Biochemist: A phenylalanine sits on a strand of our target, an IrrE N-terminal-like domain-containing protein from Lactobacillales, with several side chains of a 63-residue minibinder gathered around it.

The target sequence is: MLPKKIKIAGVNYKVDLKELMPLSELERNDCHFQMGWCIEPTTTIEVNSVMSKEKIKQTLIHEMVHGLMHESGLDSELENEEEITNRLSLVLYQTLKDNDFTFIRK

The starting binder is: RWWFPIRYLRARGIPLSEIPNADPNKPIDIYVYDGDDGEPVVLHLSHEQAVKFVRKFKELKLQ

How do they meet?

Structural biologist: That residue is target Phe33. The binder's first strand pairs with the target backbone from Phe33 to Gly36, its fourth strand pairs at target Val50 and Ser52, and its second helix faces the target helix bearing Leu23, Leu26 and Glu27. All structures and binding changes here are computed predictions, not measurements. Each trial is compared with the best design so far, the reference.

Biochemist: The first replacement is V32L. Binder Val32, on the third strand, touches target Phe33. What happens?

Structural biologist: Computed binding goes up, and Leu32 enters the reference. It still meets Phe33, while binder Phe4 and Val41 lose contact with that ring, and Val41 also leaves target Lys55. Leucine's longer reach probably gives a better fit against the ring.

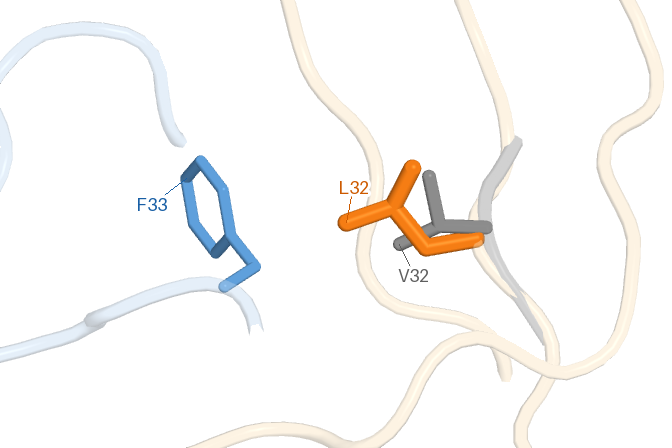
V32L beside target Phe33, with the old side chain gray, the new one orange and the target's residues blue. Dashes in these pictures mark polar contacts in a single prediction; the text counts only contacts that most of the models share.

Biochemist: What about I6L with K61R? Binder Ile6, in a loop, touches target Cys31 and Phe33 and shares a backbone hydrogen bond with Cys31. Binder Lys61 only grazes Cys31.

Structural biologist: The pair is computed to be unfavorable, so the reference stays. Leu6 keeps its Cys31 interactions but loses Phe33, and Arg61 rests against Cys31. The lost ring contact may matter, but the two effects cannot be separated.

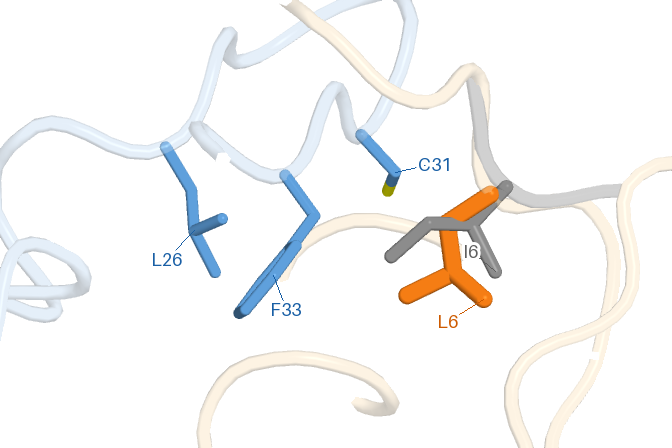
I6L with target Leu26, Cys31 and Phe33.

Biochemist: Next come W2R and H44R. Binder Trp2 pairs with the backbone of target Met35 and Gly36, lies against Met35, Gln58, Thr59 and His62, and hydrogen-bonds to Asn86. Binder His44 pairs with the backbone of target Val50.

Structural biologist: Computed binding goes down, and neither is kept. Both backbone pairings survive. Arg2 gains hydrogen bonds with target Thr59 and Glu63, but loses Gln58 and Asn86 and brings its positive charge near Lys55. Repulsion there may contribute.

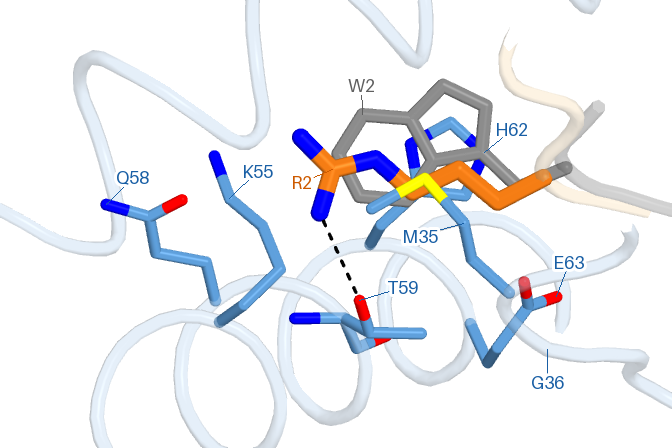
W2R with target Met35, Lys55, Thr59, His62 and Glu63.

Biochemist: And W2Q at that same site, together with F57L? Binder Phe57 is a loop residue touching target Cys31.

Structural biologist: This trial lowers computed binding and is set aside. Leu57 still touches Cys31. Gln2 keeps the strand pairing and adds a backbone hydrogen bond to target Glu63, but loses Gln58, Thr59 and Asn86. A slim polar side chain may cover this surface less well than a ring.

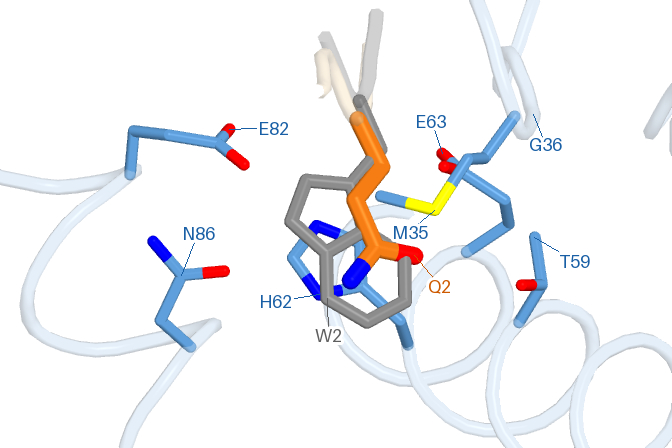
W2Q with target Met35, Thr59, His62, Glu63 and Asn86.

Biochemist: L32Y changes the binder leucine that meets target Phe33. How does tyrosine fare?

Structural biologist: Computed binding drops sharply, so Leu32 stays. The variant cannot be placed reliably, which leaves its contacts unknown. Since leucine outperforms both valine and tyrosine, the space may suit a medium aliphatic group better than a long ring with a polar tip.

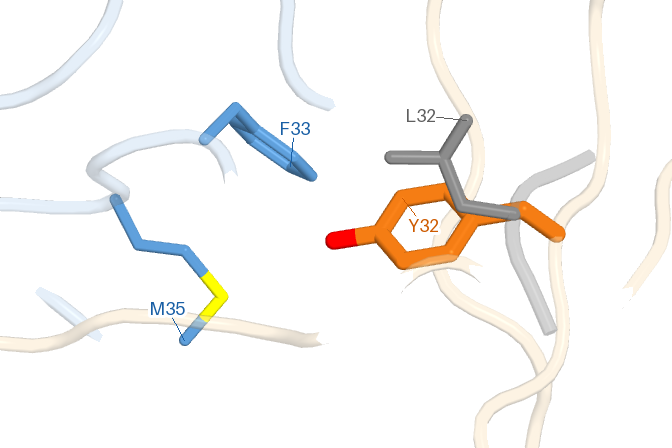
L32Y with target Phe33 and Met35.

Biochemist: Now W2Y with K58R. Binder Trp2 still spans target Met35 and the helix around Thr59, while binder Lys58 has no consistent partner.

Structural biologist: Together they are computed to be favorable, and both join the reference. Tyr2 keeps the strand pairing, nestles against target Met35, Gly36, Thr59 and His62, and hydrogen-bonds to Gln58 instead of Asn86. Binder Val41 regains target Lys55. Arg58 finds no lasting contact, so the smaller ring with its hydroxyl is a plausible explanation, though this trial does not isolate it.

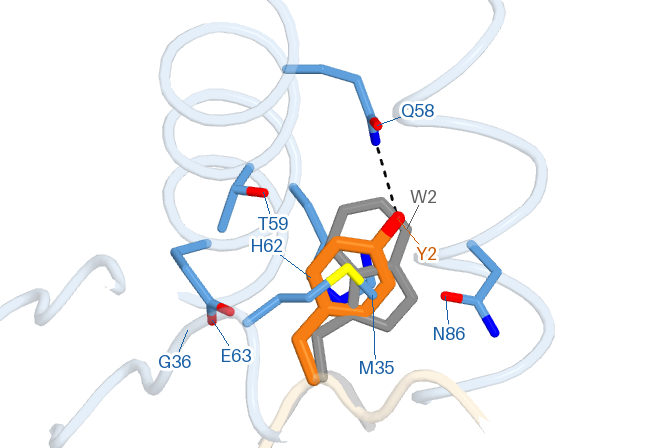
W2Y with target Met35, Gly36, Gln58, Thr59, His62 and Asn86.

Biochemist: What follows from I6M and L45W? Binder Ile6 touches target Cys31 and Phe33, and binder Leu45, on the fourth strand, touches target Met21 and Val50.

Structural biologist: A large fall in computed binding, and both are dropped. Met6 keeps the old contacts and adds target Leu26, while Trp45 holds Val50 but loses Met21. Binder Phe53 trades target Met21 for Leu23, and binder Trp3 picks up Met21. The bulky tryptophan may be disturbing its neighbors, although methionine could share the blame.

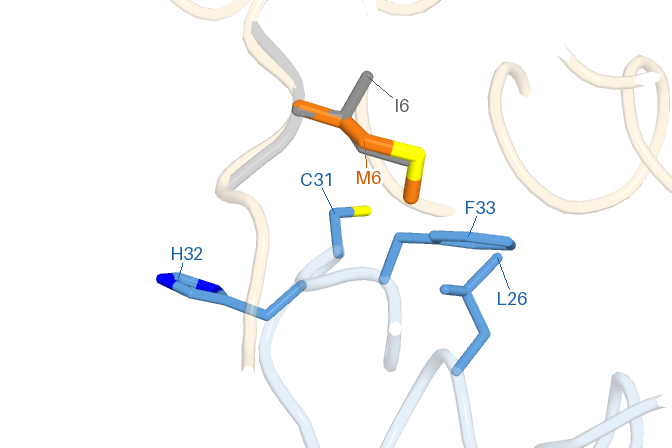
I6M with target Leu26, Cys31, His32 and Phe33.

Biochemist: I6V shortens that same isoleucine, and it comes with F53A. Binder Phe53, on the second helix, contacts target Met21, Leu26 and Phe33.

Structural biologist: Computed binding rises, making this the new reference. Val6 keeps the backbone bond to target Cys31 and touches Leu26, while Ala53 sits against target Leu23 and Ser24. Binder Ile30 and Leu43 now reach Leu23, and binder Lys56 shifts from Leu23 to Ser24. Some contacts go, including a salt bridge from binder Arg1 to target Glu25. Removing bulk may let the target helix settle more snugly against the binder.

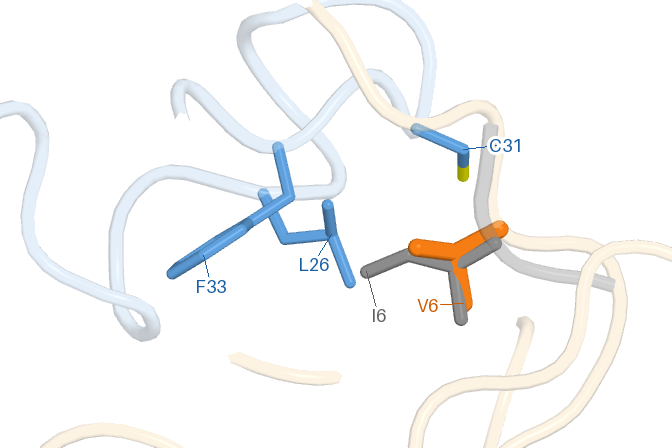
I6V with target Leu26, Cys31 and Phe33.

Biochemist: How about R58K and E59T? In this reference, both binder loop residues make backbone hydrogen bonds to target Glu27.

Structural biologist: Computed binding is essentially unchanged, and the reference keeps Arg58 and Glu59. Lys58 and Thr59 make the same bonds, presumably because main-chain interactions here depend little on the side chains.

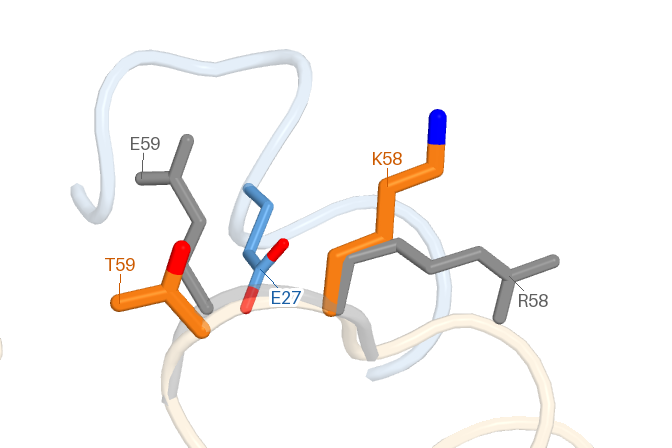
R58K and E59T with target Glu27.

Biochemist: Then F4Y with A53F. Binder Phe4 pairs with the backbone of target Phe33 and leans on Met35. Binder Ala53 touches target Leu23 and Ser24.

Structural biologist: That is computed to be strongly unfavorable, and the reference stands. Tyr4 keeps the same contacts. Phe53 reaches target Leu23, Leu26 and Phe33, and binder Lys56 gains a salt bridge to target Glu27. However, binder Ile30 and Leu43 lose Leu23, and binder Val6 loses Leu26. The restored ring may prop the surfaces apart, though the new hydroxyl at position 4 could also cost something.

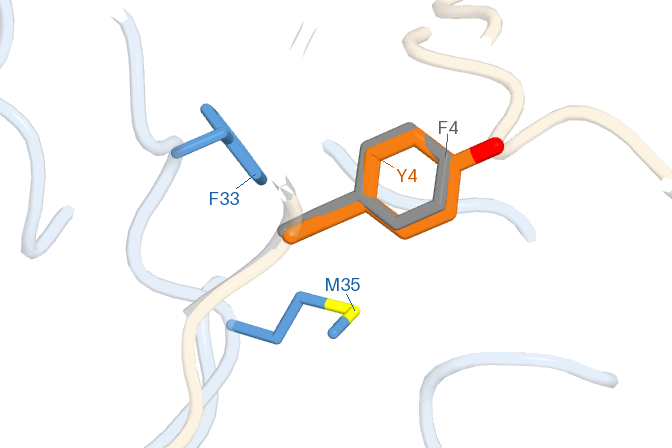
F4Y with target Phe33 and Met35.

Biochemist: What does F4E do alone, replacing the ring beside target Met35?

Structural biologist: It sends computed binding far down, so Phe4 remains. No dependable arrangement emerges for the complex. My inference is that a carboxylate is costly to strip of water and makes a poor partner for methionine.

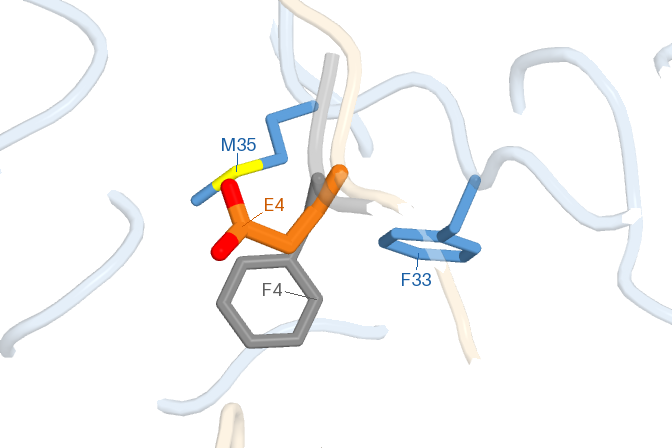
F4E with target Phe33 and Met35.

Biochemist: And Y2R? Binder Tyr2 lies against target Met35, Gly36, Thr59 and His62 and hydrogen-bonds to Gln58.

Structural biologist: Computed binding falls steeply, and Tyr2 is retained. Arg2 preserves the strand pairing and bonds with target Thr59 and Glu63, but loses Gln58 and again approaches Lys55. Binder residues 57 to 59 also lose target Glu27. This time the loss belongs to one replacement, probably through charge repulsion and the missing ring.

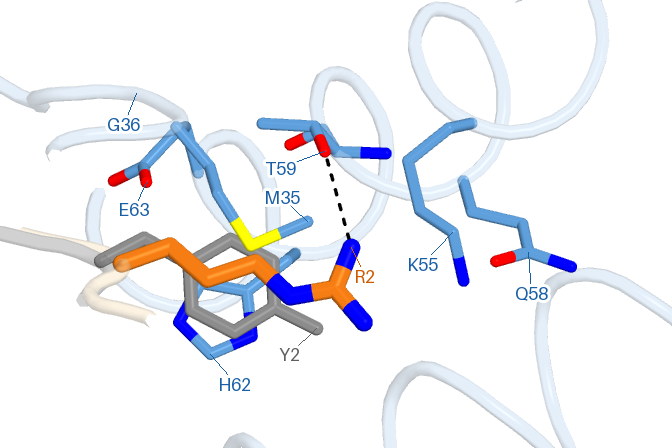
Y2R with target Met35, Lys55, Gln58, Thr59, His62 and Glu63.

Biochemist: Q49R and A53K both change the binder's second helix. Gln49 hydrogen-bonds to target Glu19, and Ala53 faces target Leu23 and Ser24.

Structural biologist: The combination is computed to be highly unfavorable and is discarded. The predicted placement is too uncertain to read contacts from. Arginine near Glu19 might look attractive, but lysine may force a long, charged chain into a tight, largely nonpolar spot. Either could be responsible.

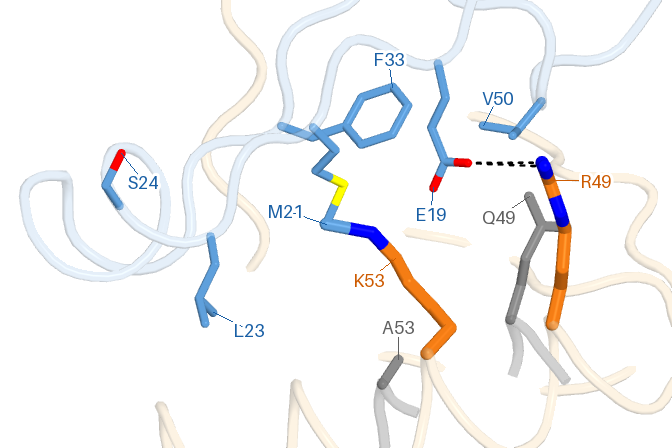
A53K and Q49R with target Glu19, Met21, Leu23, Ser24, Phe33 and Val50.

Biochemist: What of R1L with F4I? Binder Arg1 rests on target Trp37, and binder Phe4 on target Met35.

Structural biologist: Computed binding goes down a long way, so neither carries forward. Both new residues keep the old partners, so the local contacts explain little. Elsewhere, binder Leu32 replaces Ile30 against target Leu23, binder Ala53 loses target Ser24, and binder Phe57 loses target Glu27, suggesting a shifted fit.

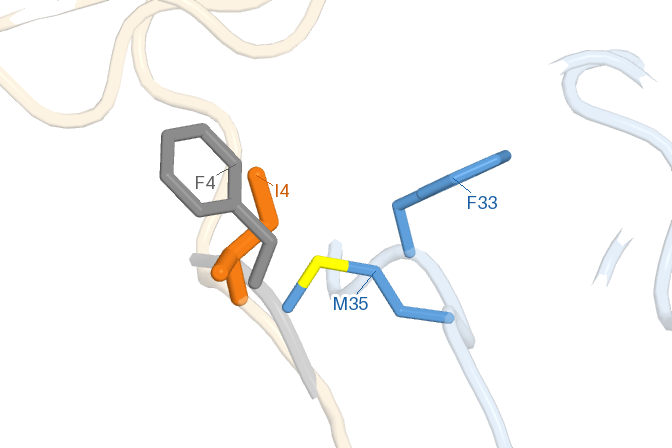
F4I with target Phe33 and Met35.

Biochemist: Consider V6P. Binder Val6 touches target Leu26 and bonds to the backbone of target Cys31.

Structural biologist: The cost in computed binding is large, and Val6 stays. Pro6 touches Cys31 but loses both the hydrogen bond and Leu26, and contacts rearrange elsewhere. Proline has no amide hydrogen to donate, a likely cause, since isoleucine, leucine, methionine and valine all keep that bond.

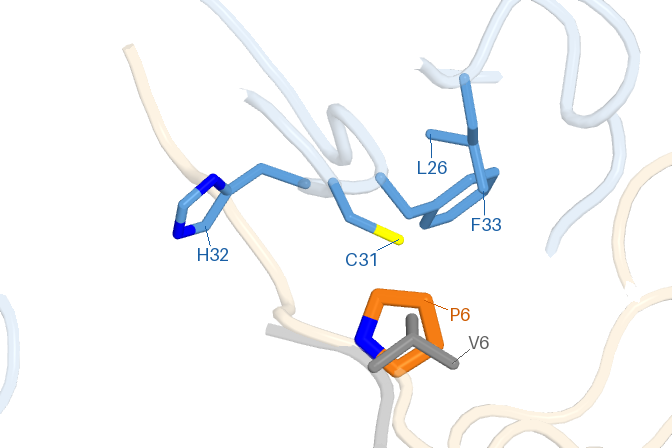
V6P with target Leu26, Cys31, His32 and Phe33.

Biochemist: And I30V with K52L? Binder Ile30, on the third strand, touches target Leu23, while binder Lys52, on the second helix, just brushes target Ser24.

Structural biologist: Computed binding holds about level, leaving the reference in place. Val30 only skims Leu23, and Leu52 remains at the fringe of Ser24. Close contact from position 30 may be dispensable, unless the two replacements offset each other.

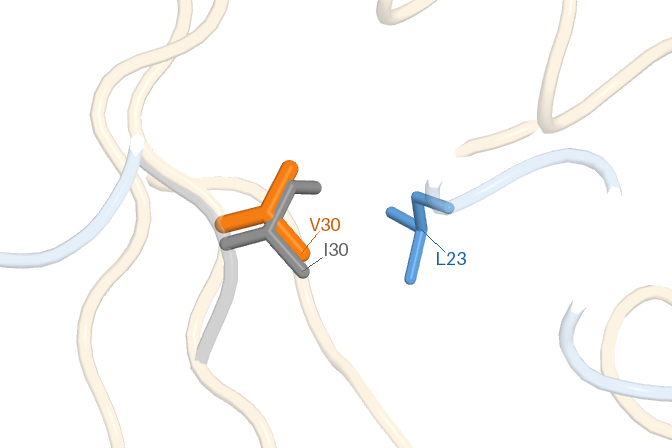
I30V with target Leu23.

Biochemist: Which design comes out best overall?

Structural biologist: The one carrying W2Y, I6V, V32L, F53A and K58R. Its computed binding is far above the starting design's, and its interface is predicted with confidence.

Its sequence is: RYWFPVRYLRARGIPLSEIPNADPNKPIDIYLYDGDDGEPVVLHLSHEQAVKAVRKFRELKLQ

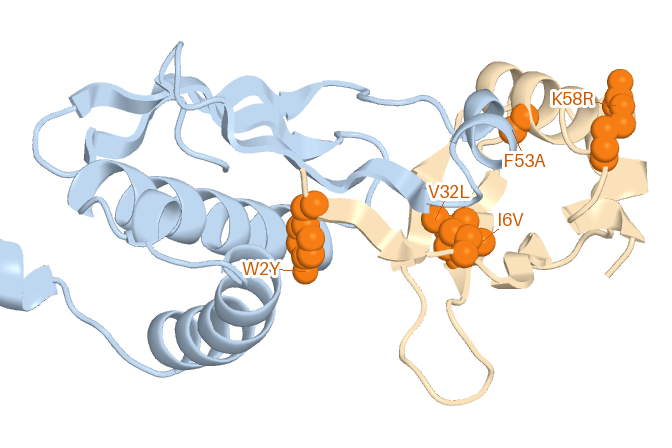
The whole final complex, with the target pale blue, the binder pale orange and the side chains that differ from the start as orange spheres.

Biochemist: So what does this target want from a binder?

Structural biologist: The predictions favor a framework of backbone hydrogen bonds: binder positions 2, 4 and 6 along target Cys31 to Gly36, positions 42 and 44 against target Ser52 and Val50, and positions 58 to 60 around target Glu27.

On that framework, they favor an uncharged aromatic residue at 2, with tyrosine reaching target Gln58, along with phenylalanine at 4 beside target Met35 and leucine at 32 against target Phe33. Valine at 6 and alanine at 53 are favored as a pair, apparently leaving room for target Leu23 and Leu26. Binder Trp3 and Leu43 also make broad contacts, though no trial varies them, while side chains at 30, 52, 58 and 59 seem to tolerate some change.

The clearest things to avoid are arginine at 2, glutamate at 4, proline at 6 and tyrosine at 32. Bulk at 45, bulk or charge at 53, and tyrosine or isoleucine at 4 also look unfavorable in the predictions, but that evidence comes only from paired replacements.